Biochemist: What surface does the binder cover on this target, a GNAT family acetyltransferase from Desulfoluna?

The target sequence is: MSKVGFDTGGEELLGRVGPLWEKLKTHHAAHSVHFSEFLAGRTFVDRTADILCHGGEVRVDLAVRSGRDVGYCVCTISPSGTGEVDSLYVEEDFRGCGLGEALARRGLAWMDEKKVTRRSLSVVYGNDAALAFYRRLGFYPRNIQLDQLPASA

The starting minibinder, 67 residues long, is: MRRRARRRAELDRLKRELRIYASVASSSGDPREIDRAARALAERFPGLGITQDEIAMELKRAIREHQ

The predicted pose of the binder on its target:
Amino acid sequence: MSKVGFDTGGEELLGRVGPLWEKLKTHHAAHSVHFSEFLAGRTFVDRTADILCHGGEVRVDLAVRSGRDVGYCVCTISPSGTGEVDSLYVEEDFRGCGLGEALARRGLAWMDEKKVTRRSLSVVYGNDAALAFYRRLGFYPRNIQLDQLPASA
Amino acid sequence: MRRRARRRAELDRLKRELRIYASVASSSGDPREIDRAARALAERFPGLGITQDEIAMELKRAIREHQ
Repeated sequence: MSKVGFDTGGEELLGRVGPLWEKLKTHHAAHSVHFSEFLAGRTFVDRTADILCHGGEVRVDLAVRSGRDVGYCVCTISPSGTGEVDSLYVEEDFRGCGLGEALARRGLAWMDEKKVTRRSLSVVYGNDAALAFYRRLGFYPRNIQLDQLPASA
Repeated sequence: MRRRARRRAELDRLKRELRIYASVASSSGDPREIDRAARALAERFPGLGITQDEIAMELKRAIREHQ
């Protein structure tokens, strides 16, 4: 495997996250049984608003190979001190070599440095691979969120 | 004093977030994203008296400078 470097920063790196996040969204929308149109309708501008409206700290790690962003992890710490892994994506050609874990562990180490004790994330329903991945990092399901489908026009 | 300092801090935050949104909207290639970003910023800073249309104009300018 060729050398993969990392770029680290805060909210100023979100413009580089956007293209990768859109690929993640497309994958989630294609596999959602009930919410595909809602997921497809959200954009990274909408997600940026969610990230910034909490008013906390933002950590971005980007995996870079040959000048191209090939993966990322966005983490946040809310003003109340709760850490969250907001999202994580690795390009298909770079999966299976530990890159996703490396990205996630960078965000978790940042939370360790900040003394964050309460940490959470959300996984799209049905994504068993993500559940298994995060279990290796010590995350376990506590709740399932159910949303009501919009009324038909 | 605290009133003036608070307003200045919010203006500084608005300017910083505006640049972030300009970068995000520019990378999308979809011009509708400017209106989404302007709405988000206006809702975020309602006490500054800066309208969504004014923010949209500033986003367009920032995007042109970003290339």

Structural biologist: It covers two helical stretches, where the target's hydrophobic Leu14, Phe44, Val45, Ala49 and Leu52 are bordered by acidic Glu11 and Asp46. The binder's first helix lays Ile20, Tyr21 and Val24 on this patch, and its second adds polar contacts. All structures and outcomes here are computed predictions, not assay results.

Biochemist: Taking that as the working design, is binding worse or better with V24M+S27A?

Structural biologist: Far worse, as predicted. In the first helix, Val24 rests against the target's Leu14, Phe44 and Val45, while Ser27 hydrogen-bonds to its Gly15 backbone. The variant has no reliable pose. Methionine may crowd the patch, and alanine lacks the hydroxyl, but their effects can't be separated.

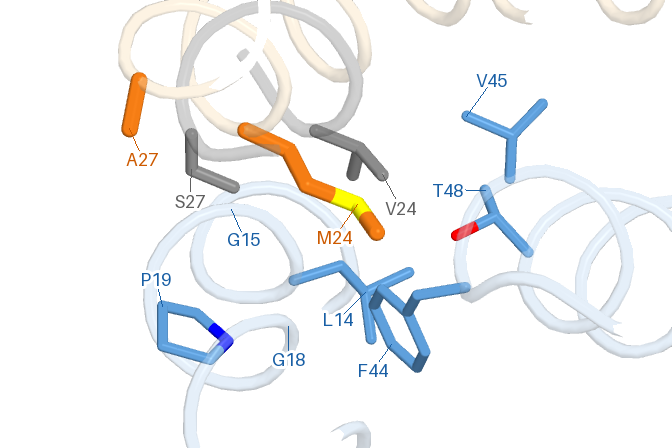
V24M+S27A overlaid on the earlier pose near target Leu14, Gly15, Phe44 and Val45, with old side chains gray, new ones orange and target residues blue. Throughout, dashed lines are the polar contacts of just the one model drawn; the text counts only contacts that most of the models share.

Biochemist: Estimate whether I20K+A40M improves, impairs or maintains binding.

Structural biologist: It likely impairs it severely. Ile20 contacts the target's Glu11, Leu14 and Leu52, whereas Ala40, in the second helix, only grazes its Ala49. No convincing complex emerges. Burying lysine's charge among leucines is a plausible cause, though methionine may contribute.

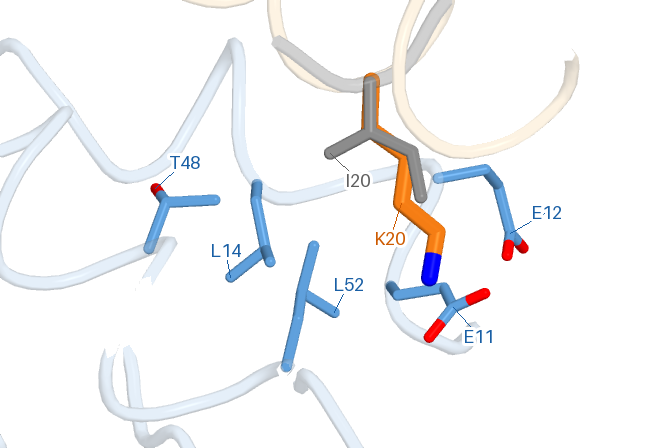
I20K overlaid on the earlier pose near target Glu11, Leu14 and Leu52.

Biochemist: What does I20M+A25L+E33V+R44E do to binding?

Structural biologist: It greatly weakens predicted binding, leaving the pose uncertain. From the second helix, Glu33 hydrogen-bonds to target Thr43, and Arg44 to the target's Leu52 backbone. This step replaces both, reshapes position 20 and enlarges Ala25 beside target Val45, so no single edit can be blamed.

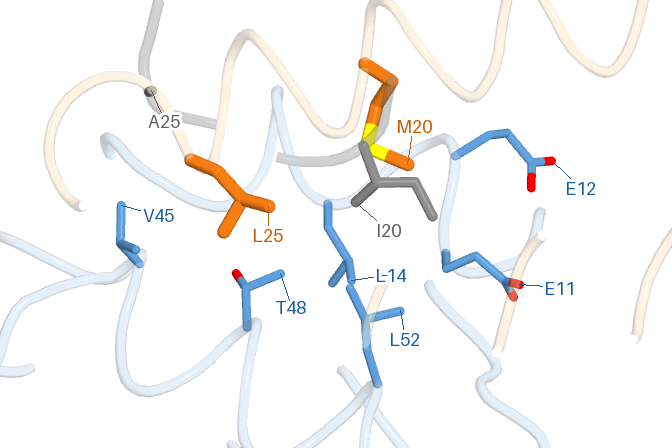
I20M+A25L near target Leu14, Val45 and Leu52.

Biochemist: Should I expect R44I to leave binding intact, or change it?

Structural biologist: Expect a change for the worse. Arg44 bonds to the target's Leu52 backbone and touches its Cys53. Isoleucine, with no side-chain hydrogen-bond donor, keeps neither contact, which probably explains the decline. Binder Ile20 also loses touch with target Leu14.

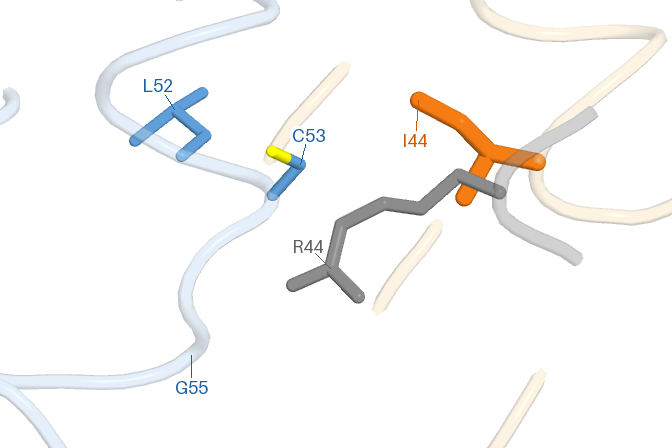
R44I near target Leu52 and Cys53.

Biochemist: Is binding worse or better with R16N+Y21K+R36H+R44I?

Structural biologist: Far worse in the prediction, with no dependable pose. The binder gives up Arg16 and Arg36, which form salt bridges to target Glu11 and Asp46 respectively, and the Tyr21 ring that covers the hydrophobic patch. Any of these losses could compound the cost of R44I.

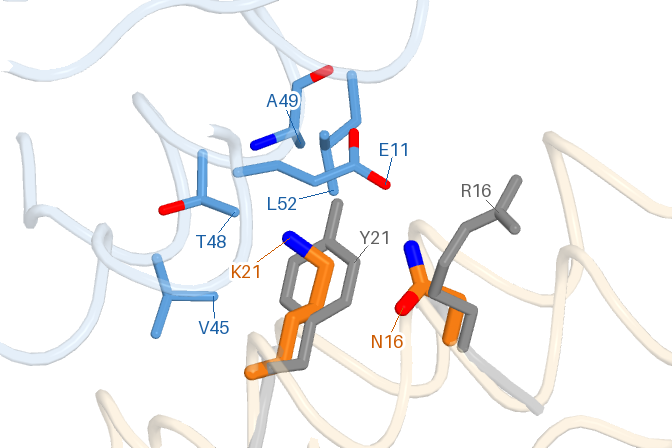
Y21K+R16N overlaid on the earlier pose near target Glu11, Val45, Ala49 and Leu52.

Biochemist: Would you estimate that Y21F improves, impairs or maintains binding?

Structural biologist: It likely improves it, and this becomes the working design. Phenylalanine keeps tyrosine's contacts with the target's Val45, Thr48, Ala49 and Leu52, but drops the hydrogen bond to the Ala49 backbone. Perhaps that bond doesn't repay the cost of stripping water from a hydroxyl in such a nonpolar spot.

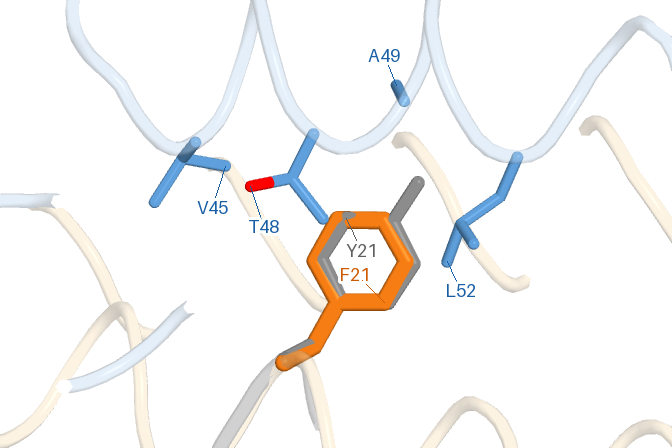
Y21F near target Val45, Thr48, Ala49 and Leu52.

Biochemist: What does R44K do?

Structural biologist: It weakens modelled binding, so arginine stays. Lysine preserves the hydrogen bond to the target's Leu52 backbone but no longer nestles against that residue. Arginine's longer reach and broad end may fit better in this design.

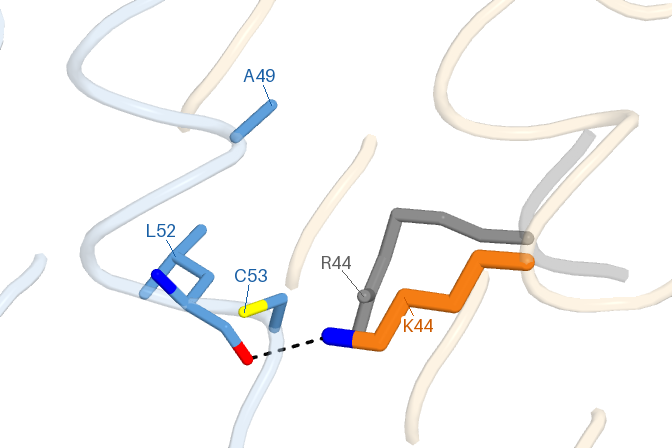
R44K near target Ala49, Leu52 and Cys53.

Biochemist: Should I expect S27Q+E33G to change binding or leave it intact?

Structural biologist: Expect a change for the better, and both edits carry forward. Gln27 lies against the target's Gly15 and Arg16, replacing serine's hydrogen bond and its contact with target Pro19. Gly33 gives up glutamate's bond to target Thr43. Meanwhile, binder Val24 reaches target Thr48, and the binder's loop residue Asp30 meets target Thr43, though it also nears the like-charged Glu22. The binder may be settling differently, but neither edit is isolated.

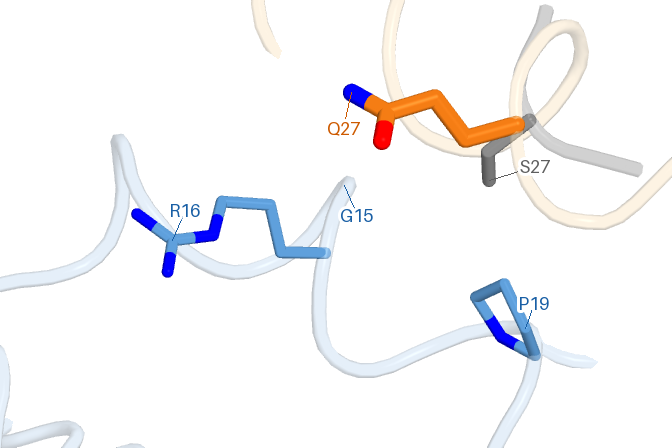
S27Q near target Gly15, Arg16 and Pro19.

Biochemist: On this working design, is binding worse or better with R44K?

Structural biologist: Worse again, as computed. The bond to the target's Leu52 backbone survives, but contact with its Cys53 goes, as does a backbone hydrogen bond between binder Arg32 and target Thr43. Keeping the charge is apparently not enough here.

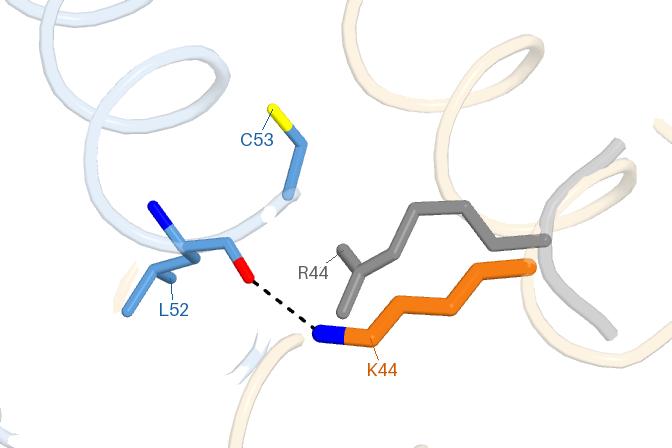
R44K near target Leu52 and Cys53.

Biochemist: Estimate whether D35Q+A40Y improves, impairs or maintains binding.

Structural biologist: It likely maintains it, and the working design stays as it is. Position 35, in the second helix, makes no lasting target contact either way. Tyr40 reaches target Ala49, and binder Asp30 gains a hydrogen bond to target Thr43 while binder Arg32 loses its own. The gains and losses may cancel.

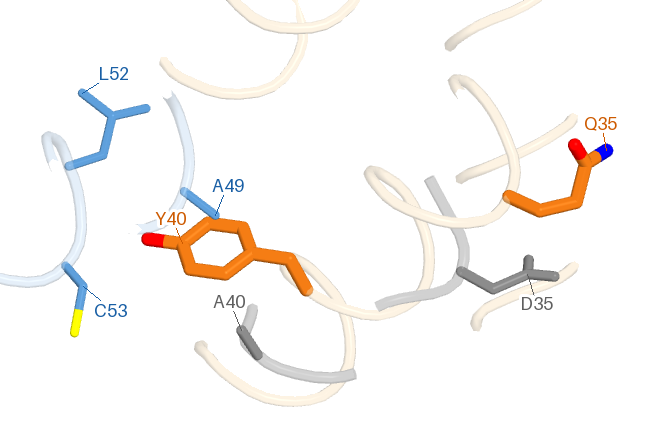
A40Y+D35Q with target Ala49, Leu52 and Cys53.

Biochemist: What does S28V+D30H do to binding?

Structural biologist: It sharply weakens predicted binding. Ser28, in the first helix, sits against target Gly18, and Asp30 against target Thr43. The variant can't be placed with confidence. A bulky histidine might disturb the loop, but this step doesn't separate that from valine's effect.

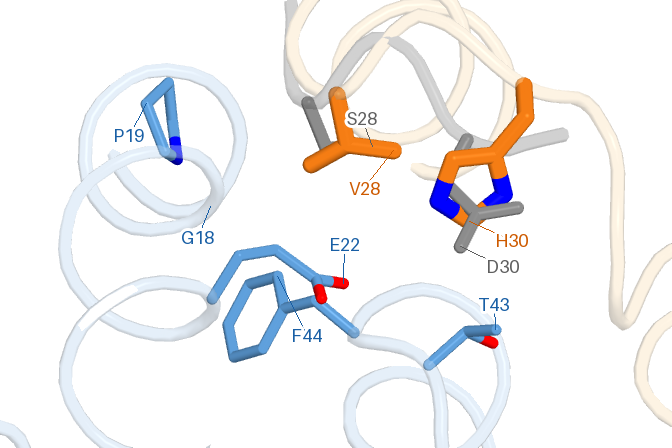
S28V+D30H near target Gly18, Glu22 and Thr43.

Biochemist: Should I expect S28V+A40Y+R44K to leave binding intact, or change it?

Structural biologist: Expect it to change for the better, so all three join the working design. Val28 keeps the contact with target Gly18 and adds Glu22. Unlike alanine, Tyr40 spreads over the target's Ala49, Leu52 and Cys53, hydrogen-bonding to the Leu52 and Cys53 backbones. Lys44 retains arginine's backbone bond, and Asp30 bonds to target Thr43. Tyrosine may supply the packing that lysine lacks, which would explain why an edit unfavorable alone is acceptable in this company.

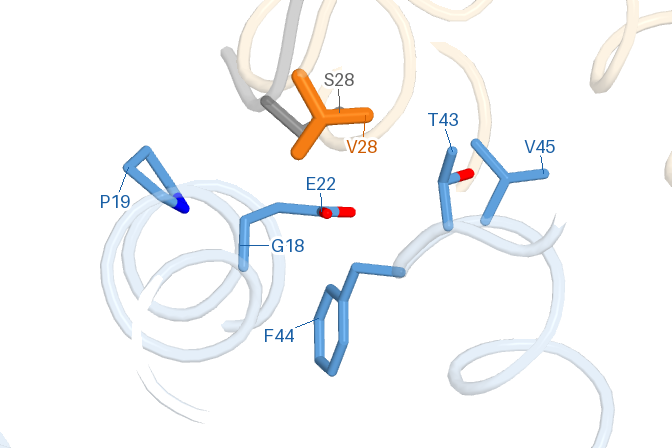
S28V near target Gly18, Pro19 and Glu22.

Biochemist: Is binding worse or better with E10Q+K60R+I63V+H66L?

Structural biologist: Better, by prediction, and all four are kept. Position 10 is in the binder's first helix and the rest are in its third. None steadily touches the target before or after, so the contacts don't explain the gain.

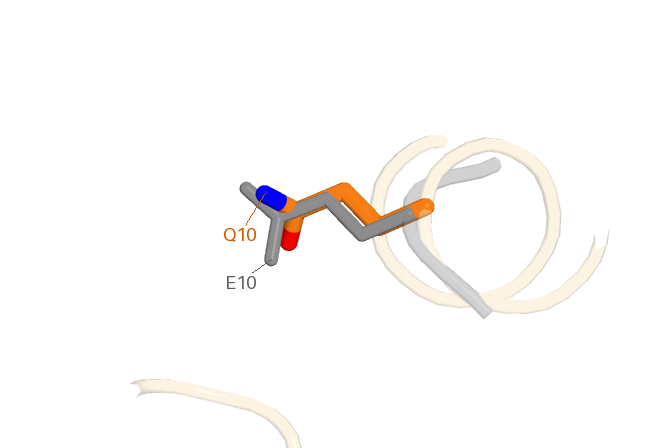
E10Q, with no target residue close enough to draw.

Biochemist: Would D30L+K44I improve, impair or maintain binding?

Structural biologist: It likely impairs it badly. Asp30 bonds to target Thr43 and Lys44 to the target's Leu52 backbone, and neither nonpolar replacement holds a contact. Binder Arg13 also loses its salt bridge to target Glu11. These sites seem to suit hydrogen-bonding side chains.

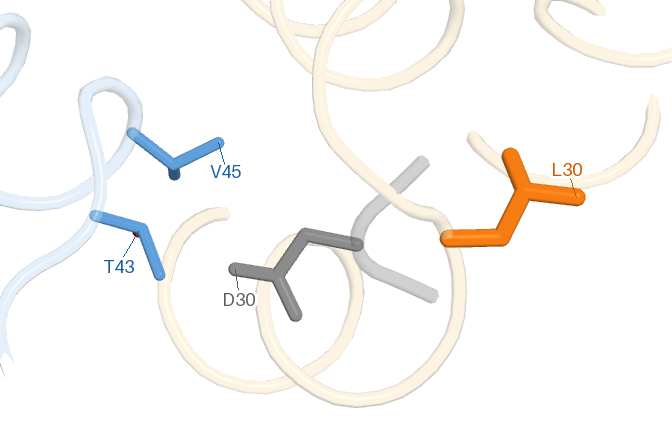
D30L near target Thr43 and Val45.

Biochemist: What does I20V+A25G+R36Q do?

Structural biologist: It greatly weakens computed binding. Val20 keeps isoleucine's partners, but Gly25 loses a faint touch on target Val45, and neutral Gln36 can't keep the salt bridge to target Asp46. Binder Arg16's bridge to target Glu11 also disappears. Lost charge pairing may be responsible, and glycine could loosen the helix too.

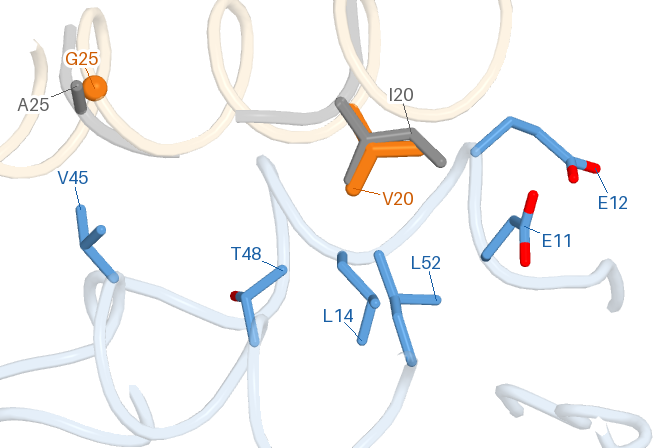
I20V+A25G near target Glu11, Leu14, Val45 and Leu52.

Biochemist: Should I expect binding to hold or change with R13L+D30E+R36Q+Y40W?

Structural biologist: Expect a large change for the worse. Leu13 and Gln36 forfeit the arginines' salt bridges to target Glu11 and Asp46. Glu30 still touches target Thr43, and Trp40 target Ala49 and Cys53, but without the former hydrogen bonds. The remaining packing apparently can't offset these combined polar losses.

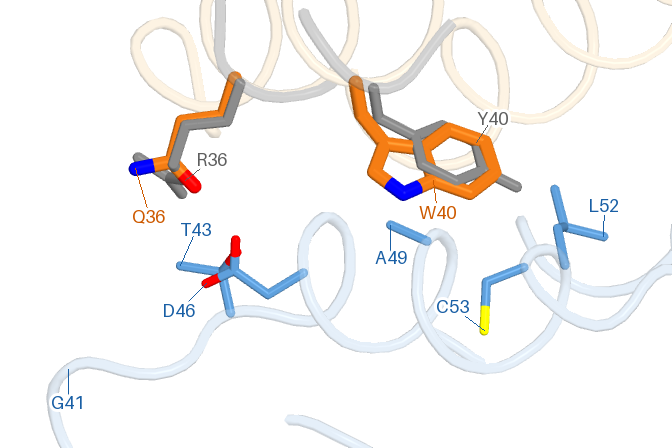
Y40W+R36Q near target Asp46, Ala49 and Cys53.

Biochemist: Is binding worse or better with Y40F?

Structural biologist: Neither; it is predicted to be about the same, and tyrosine stays. Phenylalanine covers the target's Ala49, Leu52 and Cys53 without tyrosine's backbone hydrogen bonds, and binder Arg36 loses its packing against target Asp46. This suggests the hydroxyl adds little overall.

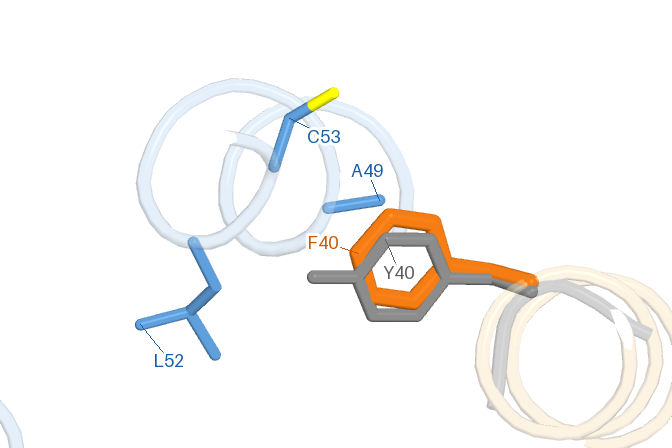
Y40F near target Ala49, Leu52 and Cys53.

Biochemist: Estimate whether I20A improves, impairs or maintains binding.

Structural biologist: It likely impairs it. Alanine still meets the target's Glu11 but falls short of its Leu14 and Leu52, so the probable cost is lost hydrophobic packing. Binder Arg36 also loses packing against target Asp46, although the previous step tolerates that.

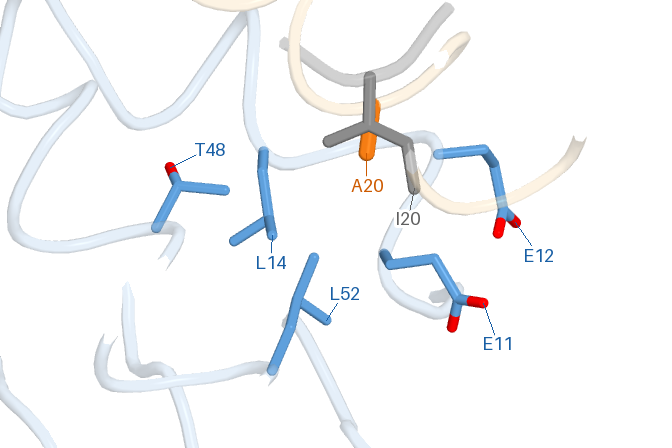
I20A near target Glu11, Leu14 and Leu52.

Biochemist: What does F21Y+K44D do to binding?

Structural biologist: It weakens predicted binding greatly, leaving no trustworthy pose. Tyrosine restores the hydroxyl disfavored earlier beside the target's Val45, Ala49 and Leu52. Aspartate, short and negative, can't donate lysine's hydrogen bond to the Leu52 backbone. Both edits may contribute.

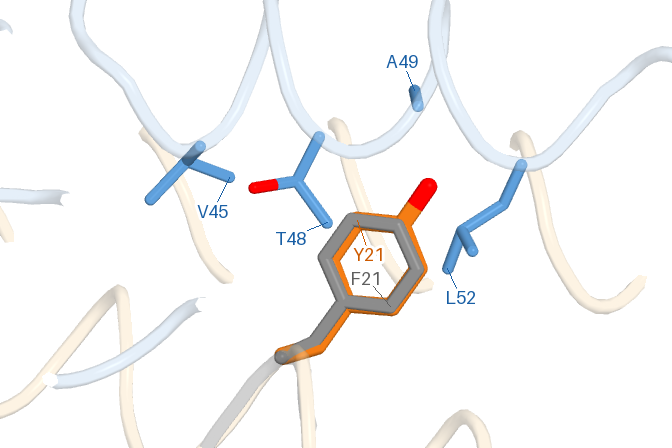
F21Y overlaid on the earlier pose near target Val45, Thr48, Ala49 and Leu52.

Biochemist: Which design comes out best overall?

Structural biologist: The one carrying E10Q+Y21F+S27Q+S28V+E33G+A40Y+R44K+K60R+I63V+H66L. Its predicted binding is far better than the starting design's, and its interface is modelled with confidence.

Its sequence is: MRRRARRRAQLDRLKRELRIFASVASQVGDPRGIDRAARYLAEKFPGLGITQDEIAMELRRAVRELQ

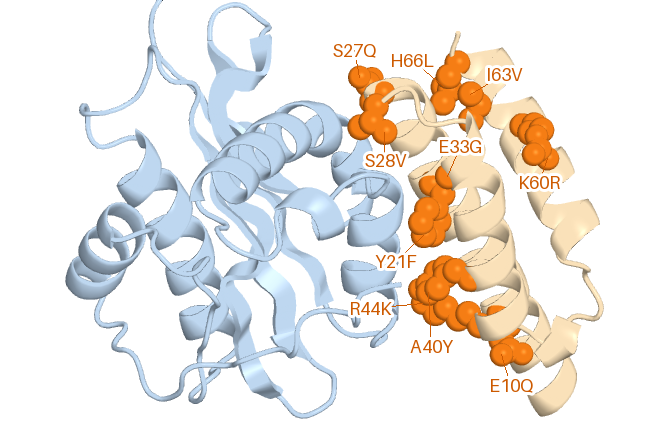
The whole final complex, with the target pale blue, the binder pale orange and side chains that differ from the start as orange spheres.

Biochemist: So what does this target want from a binder?

Structural biologist: The predictions favor a hydrophobic center, with binder Ile20, Phe21 and Val24 covering the target's Leu14, Phe44, Val45, Ala49 and Leu52. Position 20 needs enough bulk to reach the leucines, and position 21 prefers a ring without a hydroxyl. At binder position 40, tyrosine or phenylalanine extends that cover to target Cys53. Binder Gln27 and Val28 lie along the target helix from Gly15 to Glu22, though their benefit appears only in combined edits.

Around the center, they favor arginines at binder positions 13, 16 and 36, facing the target's acidic Glu11, Glu12 and Asp46, and Asp30 bonding to target Thr43. Position 44 wants a long hydrogen-bond donor for the target's Leu52 backbone: arginine, or lysine when Val28 and Tyr40 accompany it.

They argue against alanine at binder position 20 and isoleucine at 44. With less certainty, since the evidence comes from combined edits, they also disfavor charge in the hydrophobic center, methionine at 24, replacing Asp30, an acid at 44 and removing the arginines that pair with the target's acidic rim.